# An antibody Fv against a TonB C-terminal domain

The surface covered by this antibody Fv was mostly β-strand, with part of a helix alongside. It belonged to a bacterial TonB C-terminal domain-containing protein and offered exposed backbone, small nonpolar patches and charged side chains. Every structure and outcome here is a prediction, with no affinity measurement behind it.

Target: MQKVEGPRGNANVAVESQRGGKVGNAAAVVQRMRAGFRNCYQKGLNENPDAQGSVRLTIEVGPGGEVRNVTAVPSGTLPPSVVACVQARARAAQFDPPEGGSAAIVVPVTFVKQ

Starting Fv: VH: QVQLKESGPGLVAPSQSLSITCTVSGFSLTSYAVNWVRQPPGKGLEWLGMIDKLEFESYNSALKSRLSISKDNSKSQVFLKMNSLHTDDTARYYCARQHPFNLDYWGQGTTLTVSS VL: DIQMTQSPASLSASVGETVTITCRASGNIYNNLAWYQQKQGKSPQLLVYYASKLADGVPSRFSGSGSGTQYSLKINSLQPEDFGSYYCQHYVESPRTFGGGTKLEIK

Predicted structure:
Amino acid sequence: MQKVEGPRGNANVAVESQRGGKVGNAAAVVQRMRAGFRNCYQKGLNENPDAQGSVRLTIEVGPGGEVRNVTAVPSGTLPPSVVACVQARARAAQFDPPEGGSAAIVVPVTFVKQ
Amino acid sequence: QVQLKESGPGLVAPSQSLSITCTVSGFSLTSYAVNWVRQPPGKGLEWLGMIDKLEFESYNSALKSRLSISKDNSKSQVFLKMNSLHTDDTARYYCARQHPFNLDYWGQGTTLTVSS
Amino acid sequence: DIQMTQSPASLSASVGETVTITCRASGNIYNNLAWYQQKQGKSPQLLVYYASKLADGVPSRFSGSGSGTQYSLKINSLQPEDFGSYYCQHYVESPRTFGGGTKLEIK
């Protein structure tokens, strides 16, 4: 039996801005999360094929490079499950220690259907 | 429809300060970032900085000590200030909306001439 | 900071020809690259984003490609309205640096 495949999704990410101390590997860490963010969105598209939009993450980084907090602000029609999935993956990230002991990294995550 | 319009003093003496206002319509500054870009006569584009929807700012590293970007969401205005002007700061100054990562709408630009 | 080296600085071509403009980044930008067109006397306009995606309303004769540190804009079958300057910009992180530009002149 041949399944009809639903819409496919993709995710684009970048570091928009940083506050506090410099985190040298911020771009590399954020880019490594892209595939996981795409998977979050793909699950949302399988549930709601019309889901679209973005999640703006503010990632607070502590002295050891650990993520202390992630604020996620959605836009568009993303299911709450997609937003929570993206937020949880960002919480699991590990950065280089920020100069000065803390940083905030702003990461827009934009979802597009293919 | 999305529009951005820059307004500034036109002519300023060296060592003075520049203030340019970007007035936007058709979108909210609480939803989109705005970038500033300049272009000296006959030269290329130079990114100056940006202010995001939560008022986080980023600046061109070479100009950071002289630049300040701020905004007033209720007036739909973004402000560029630059101190200690040089004749090299003569350029056309643009503001542009960022969505989500790229500059999709640009103002027409305003010309600043720095001359004695 | 990541620097963008754009080449050539100027280019002359005839209507109907195909041209390619290149940008090299000083570090990996992960396809976070845009191309802007600026016609003489006008504001820049977005042509391409995420290295290869065409902005709305952009003719299909424009195409972007590349990955890592090497990127290109190709214009097939040049038209008179393509005259002007072209700029790449990375946006992987701040500062979001432009390339030096390419002035395209139609013979």
């Amino acid at each position: 039996m041949q399944k009809v495949e639903g819409p496919r999704g993709n995710a684009n990410v970048a570091v928009e801005s940083q506050r506090g101390g410099k985190v040298g590997n911020a771009a590399a860490v954020v880019q490594r999360m892209r595939a996981g963010f795409r998977n979050c969105y793909q699950k949302g598209l399988n549930e709601n094929p019309d889901a679209q939009g973005s999640v703006r993450l503010t990632i607070e980084v502590g002295p050891g490079g650990e993520v202390r907090n992630v604020t996620a602000v959605p836009s568009g029609t993303l299911p709450p499950s997609v937003v929570a999935c993206v937020q949880a993956r960002a919480r699991a990230a590990q950065f280089d220690p920020p100069e000065g002991g803390s940083a905030a990294i702003v990461v827009p995550v934009t979802f597009v259907k293919q | 429809q999305v529009q951005l319009k820059e307004s500034g003093p036109g002519l300023v003496a060296p060592s003075q300060s520049l203030s340019i206002t970007c007035t936007v319509s058709g979108f909210s500054l609480t939803s989109y970032a705005v970038n500033w870009v300049r272009q000296p006569p006959g030269k290329g584009l130079e990114w100056l900085g940006m202010i995001d929807k939560l008022e986080f700012e980023s600046y061109n590293s070479a100009l950071k000590s002289r630049l300040s970007i701020s905004k007033d969401n209720s007036k739909s205005q973004v402000f560029l200030k630059m101190n200690s002007l040089h004749t090299d700061d003569t350029a056309r100054y643009y503001c542009a909306r960022q969505h989500p990562f790229n500059l999709d709408y640009w103002g027409q630009g305003t010309t600043l001439t720095v001359s004695s | 900071d990541i620097q963008m080296t754009q080449s050539p600085a100027s280019l002359s071509a005839s209507v109907g020809e195909t041209v390619t403009i290149t940008c090299r980044a000083s570090g990996n930008i992960y396809n976070n690259l845009a191309w802007y067109q600026q016609k003489q006397g006008k504001s820049p306009q977005l042509l391409v984003y995420y290295a290869s995606k065409l902005a709305d309303g952009v003719p299909s004769r424009f195409s972007g490609s590349g990955s890592g540190t090497q990127y290109s804009l190709k214009i097939n079958s040049l038209q008179p309205e393509d005259f002007g300057s072209y700029y790449c910009q990375h946006y992987v992180e701040s500062p979001r640096t432009f390339g030096g530009g390419t002035k395209l002149e139609i013979k």

Numbering runs sequentially along each chain, and residues without a heavy-chain or light-chain label belong to the target. At the start, heavy-chain CDR-H2 faced E16, R19 and R56, while heavy-chain F101 lay across N12, V13, A14, P108 and T110. Light-chain CDR-L3 hydrogen-bonded to the backbone of V15 and E16. Each variant was compared with the parent sequence, meaning the best design up to that point.

## Light-chain N32P and Y50F

Light-chain N32P with Y50F ranked far worse than the parent sequence. The asparagine had only grazed V13, A14 and Q31, and the tyrosine had packed on N12. The variant could not be placed confidently. Proline may have distorted its loop, but the lost hydroxyl could also have mattered.

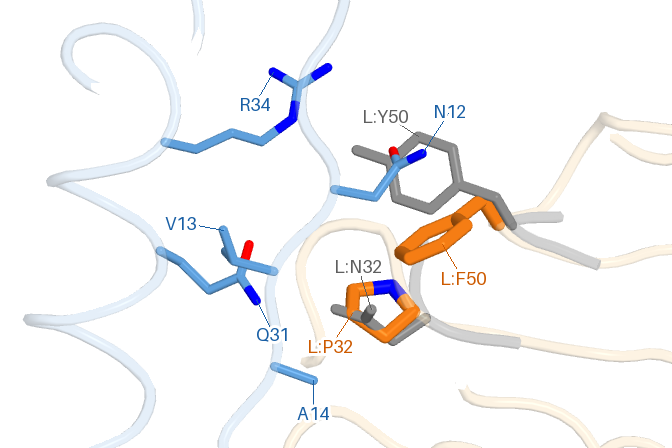
Light-chain N32P and Y50F near N12, A14 and Q31, with old side chains gray, new ones orange and target residues blue. Dashes in these pictures mark polar contacts in a single prediction; a bond that most other predictions lack is treated as absent in the text.

## Heavy-chain F101W and light-chain Y50K

Heavy-chain F101W with light-chain Y50K scored far below the parent sequence and gave no reliable pose. Tryptophan may have been too bulky for the site between A14 and P108, although the lysine also removed a ring from N12.

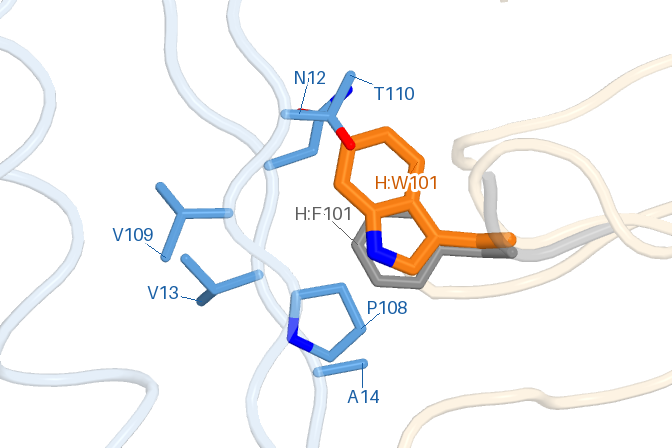
Heavy-chain F101W, laid onto the earlier pose, near N12, A14, P108 and T110.

## Heavy-chain S58N

On its own, heavy-chain S58N ranked far better and became the parent sequence. Serine had scarcely reached E16 and S17, whereas asparagine packed on S17 and hydrogen-bonded to the Q18 backbone. Its longer amide side chain probably suited the exposed strand. Heavy-chain F56 also gained S17, while heavy-chain L54 left R56.

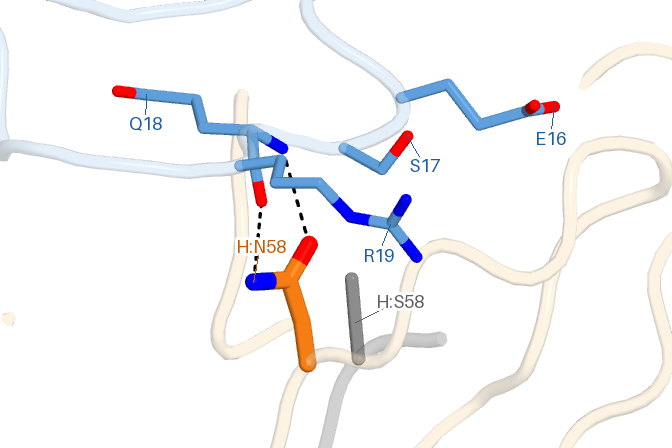
Heavy-chain S58N beside E16, S17 and Q18.

## Heavy-chain F56I

Heavy-chain F56I was predicted to be harmful and was dropped. The ring had covered S17, R19, A104 and V106, but isoleucine kept only R19. A backbone hydrogen bond between heavy-chain E55 and R19 also disappeared. In this setting, those losses apparently outweighed the return of heavy-chain L54 to R56.

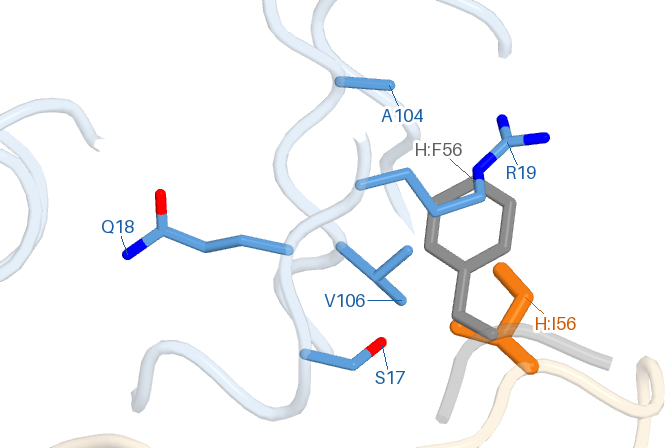
Heavy-chain F56I near S17, R19, A104 and V106.

## Heavy-chain F56G and F101W

Together, heavy-chain F56G and F101W scored far below the parent sequence, with no dependable pose. One replacement stripped the ring from R19 and V106, and the other enlarged the ring on A14 and P108. Tryptophan had again accompanied a lost pose, though again with a partner.

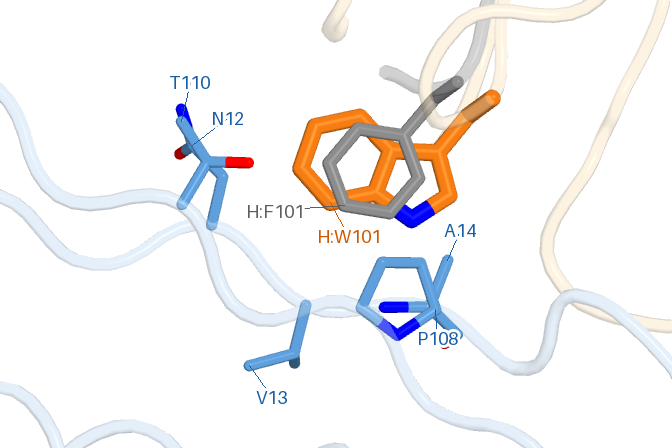
Heavy-chain F101W among N12, A14, P108 and T110.

## Heavy-chain K53W and light-chain N32F

The pairing of heavy-chain K53W and light-chain N32F ranked far worse. Lysine had packed against R56 despite their like charges, and asparagine had lightly touched V13, A14 and Q31. Two large rings may have crowded the interface, but the pose was too uncertain to tell.

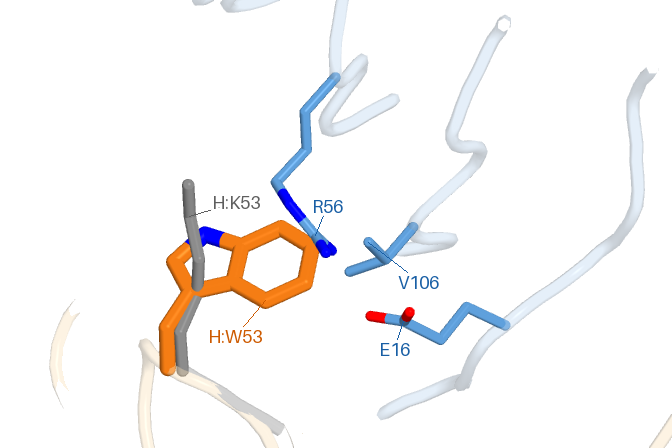
Heavy-chain K53W, laid onto the earlier pose, near E16, R56 and V106.

## Heavy-chain D52Q and N58E

Heavy-chain D52Q with N58E was predicted to be very harmful. The aspartate had hydrogen-bonded to S17, close to E16, and the asparagine to the Q18 backbone. No confident placement emerged. Moving the negative charge away from the arginines, and losing the asparagine's donor group, were both plausible costs.

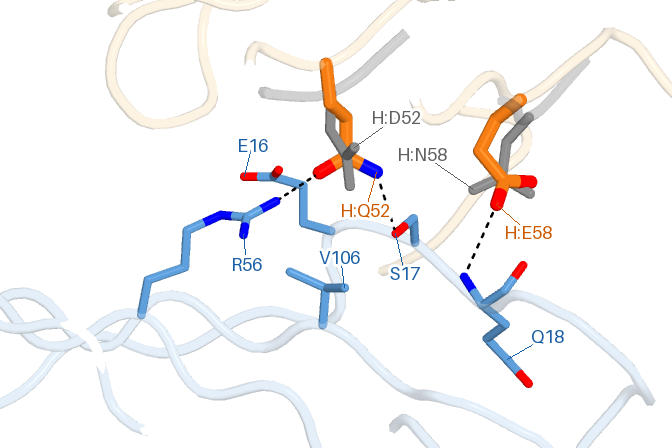
Heavy-chain D52Q and N58E near E16, S17, Q18 and R56.

## Heavy-chain A33I and L54D

With heavy-chain A33I and L54D, the variant scored above the parent sequence, and both were carried forward. Isoleucine packed on E16, which alanine had hardly reached. Leucine had only brushed R19, T58 and V106, whereas aspartate formed salt bridges with R19 and R56. Heavy-chain D52 also paired with R19, though heavy-chain M50 lost its packing on E16. Better filling and charge matching could each have contributed.

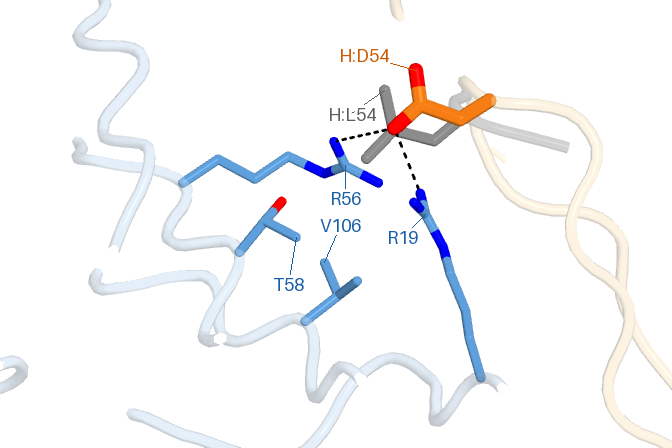
Heavy-chain L54D near R19, R56, T58 and V106.

## Heavy-chain D52E and F101Y

Heavy-chain D52E plus F101Y ranked better and formed the next parent sequence. Glutamate kept the S17 hydrogen bond and both arginine salt bridges, and added packing on E16 despite the like charge. Tyrosine retained the phenylalanine's packing, extended it to T110, and made hydrogen bonds to T110 and the backbone of N12, P108 and T110. A hydroxyl-bearing ring seemed well suited to this mixed surface, but its share of the gain was not isolated.

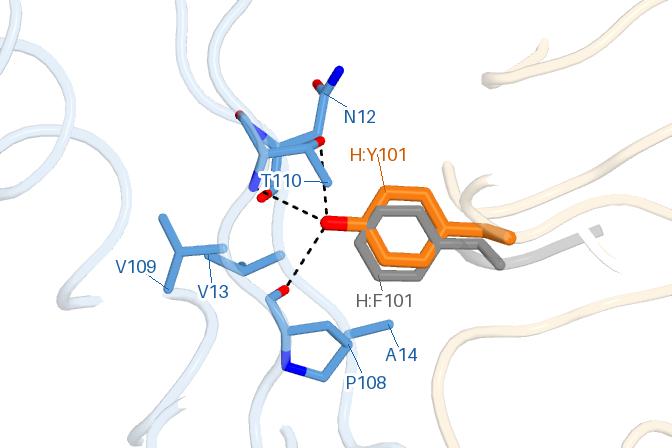
Heavy-chain F101Y among N12, V13, A14, P108 and T110.

## Heavy-chain E52L and F56Y

Heavy-chain E52L with F56Y scored below the parent sequence. Leucine still packed on E16 but gave up the S17 hydrogen bond and both salt bridges, and heavy-chain D54 lost R56. Tyrosine stayed on R19 and traded S17 packing for a hydrogen bond to the Q18 backbone, which apparently could not offset the lost charge pairing.

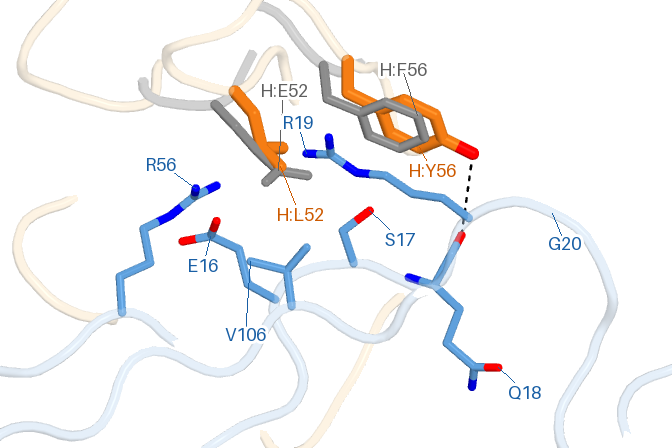
Heavy-chain E52L and F56Y near E16, Q18, R19 and R56.

## Heavy-chain F56G and N58I

Heavy-chain F56G with N58I was predicted to be harmless, with no clear gain, so the parent sequence stayed. Glycine lost the ring's packing on S17 and R19. Isoleucine packed on S17, which the asparagine by now only skimmed. The ring was thus dispensable here, perhaps because isoleucine compensated or because the salt bridges now held the loop.

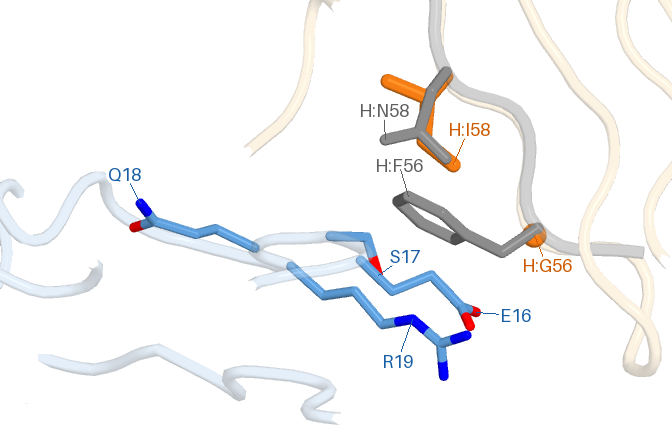
Heavy-chain F56G and N58I beside S17, Q18 and R19.

## Light-chain Y50M and Y91F

Light-chain Y50M and Y91F together ranked far worse. Old and new side chains alike made only marginal contact, near N12 and A14 respectively, so direct contacts explained little. The cost may have been indirect, since heavy-chain M50 and E52 stopped packing on E16 and heavy-chain D54 lost R56.

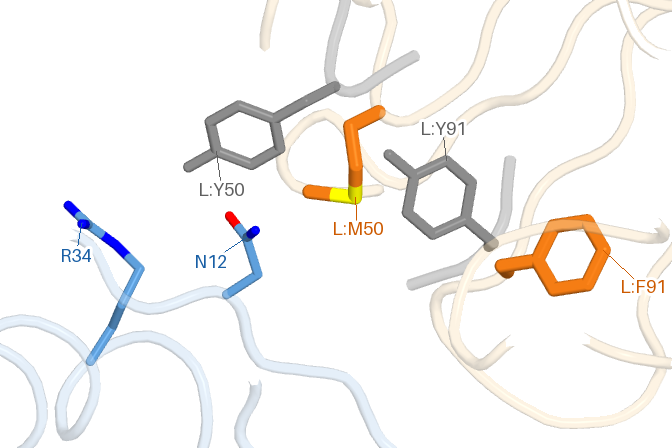
Light-chain Y50M and Y91F, with N12 and R34 drawn.

## Heavy-chain D54T and F56Q

The variant carrying heavy-chain D54T and F56Q scored far below the parent sequence. Threonine made neither of the aspartate's salt bridges, and heavy-chain E52 lost R19 too. Glutamine stayed on R19 but left S17. Since even glycine had been tolerated there in one combination, the missing charge was the likelier cause.

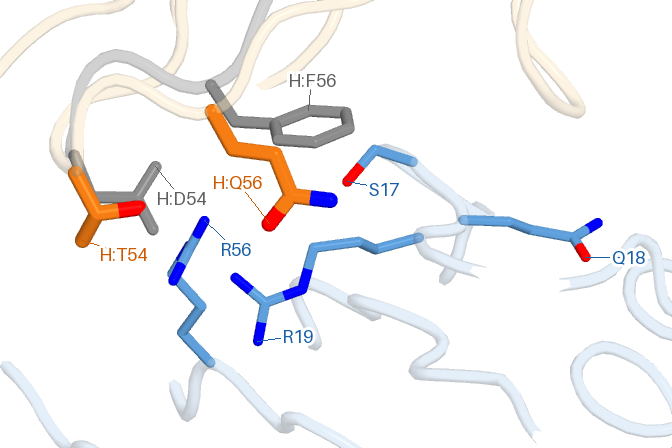
Heavy-chain D54T and F56Q near S17, R19 and R56.

## Heavy-chain D54F and light-chain Y50P

Heavy-chain D54F with light-chain Y50P was predicted to be strongly harmful. Phenylalanine packed on R56 in place of the salt bridges to R19 and R56, probably a poor exchange. Proline, like the tyrosine, hardly met N12, but it may have disturbed its own loop.

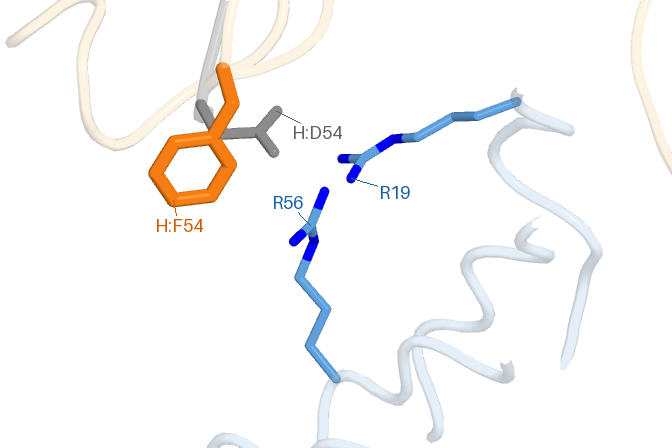
Heavy-chain D54F beside R19 and R56.

## Heavy-chain E52D and D54L

Restoring the starting residues through heavy-chain E52D and D54L ranked far worse. The shorter acid kept only the S17 hydrogen bond, and leucine merely grazed T58 and V106. Neither paired with an arginine, and heavy-chain K53 again lay near R56, so poorer charge matching probably explained the drop.

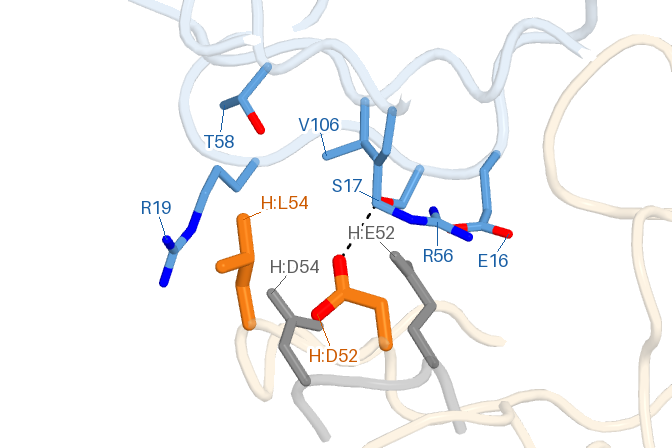
Heavy-chain E52D and D54L near S17, R19, R56 and V106.

## Heavy-chain E52S and D54W

Heavy-chain E52S with D54W scored far below the parent sequence and left the pose unresolved. Both carboxylates that had paired with R19 and R56 were gone, and the tryptophan's bulk may have added to the problem.

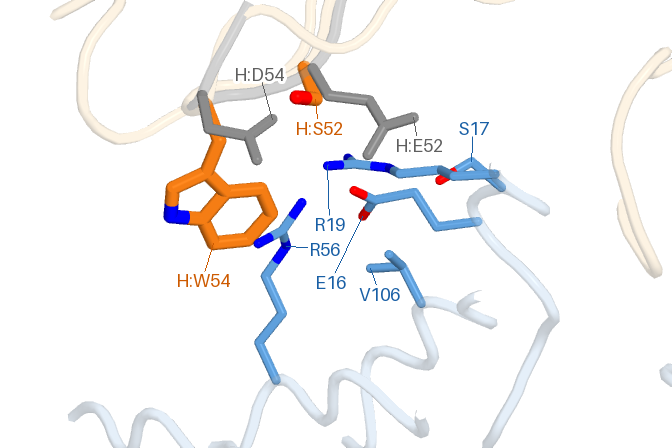
Heavy-chain E52S and D54W, laid onto the earlier pose, near E16, R19 and R56.

## Heavy-chain Y101R and light-chain E93S

Heavy-chain Y101R with light-chain E93S was predicted to do considerable harm. Arginine formed a salt bridge with E16 and kept P108, but lost the tyrosine's hydrogen bonds and remaining packing. Heavy-chain P100 left T110, and serine gave up most of the glutamate's contact with V15. The new ion pair seemed a poor substitute for a fitted ring.

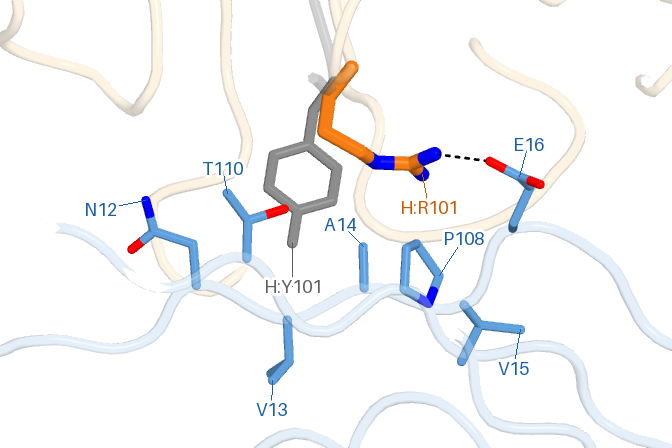
Heavy-chain Y101R near A14, E16, P108 and T110.

## Heavy-chain Y101F and light-chain S94D

Heavy-chain Y101F with light-chain S94D ranked far worse and had no trustworthy pose. The tyrosine's hydroxyl was removed, and an acid replaced the serine bonded to the E16 backbone. Phenylalanine had been compatible with earlier poses, which cast suspicion on repulsion between the aspartate and E16, though neither replacement was tested alone.

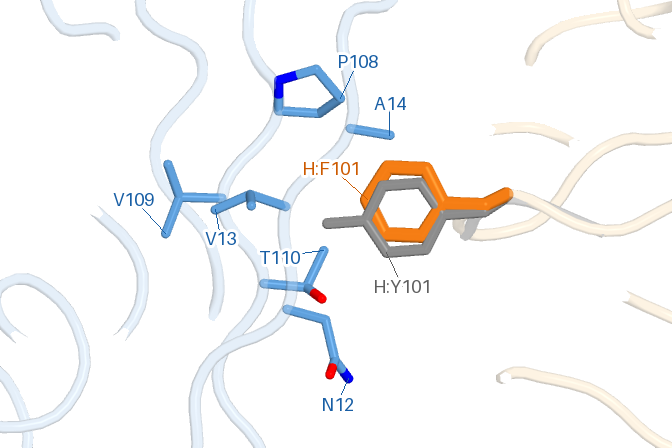
Heavy-chain Y101F, laid onto the earlier pose, near N12, P108 and T110.

## The resulting design

The best design carried heavy-chain A33I, D52E, L54D, S58N and F101Y, with the light chain unchanged. It ranked far better than the start, and its interface was predicted with confidence.

Final Fv: VH: QVQLKESGPGLVAPSQSLSITCTVSGFSLTSYIVNWVRQPPGKGLEWLGMIEKDEFENYNSALKSRLSISKDNSKSQVFLKMNSLHTDDTARYYCARQHPYNLDYWGQGTTLTVSS VL: DIQMTQSPASLSASVGETVTITCRASGNIYNNLAWYQQKQGKSPQLLVYYASKLADGVPSRFSGSGSGTQYSLKINSLQPEDFGSYYCQHYVESPRTFGGGTKLEIK

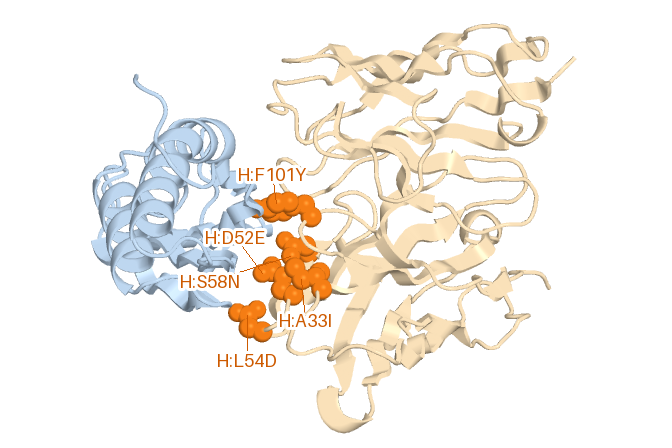
The whole final complex, with the target pale blue, the binder pale orange and side chains differing from the start as orange spheres.

## What this target wants

The predictions favored acids at heavy-chain 52 and 54, facing R19 and R56, and a tyrosine at heavy-chain 101 to pack and hydrogen-bond between the strands bearing N12 and T110. Heavy-chain I33 and M50 supplied nonpolar packing against E16, and light-chain CDR-L3 held the V15 and E16 backbone. Asparagine at heavy-chain 58 gave the only gain traced to a single replacement, although it and the ring at heavy-chain 56 could later be exchanged together without clear cost.

The predictions argued against neutralizing either acid, putting tryptophan or arginine at heavy-chain 101, or adding an acid at light-chain 94. Variants altering light-chain N32 or Y50 also fared badly despite the modest contacts there. All these cautions came from paired replacements, so they held more firmly for the combinations than for any one residue.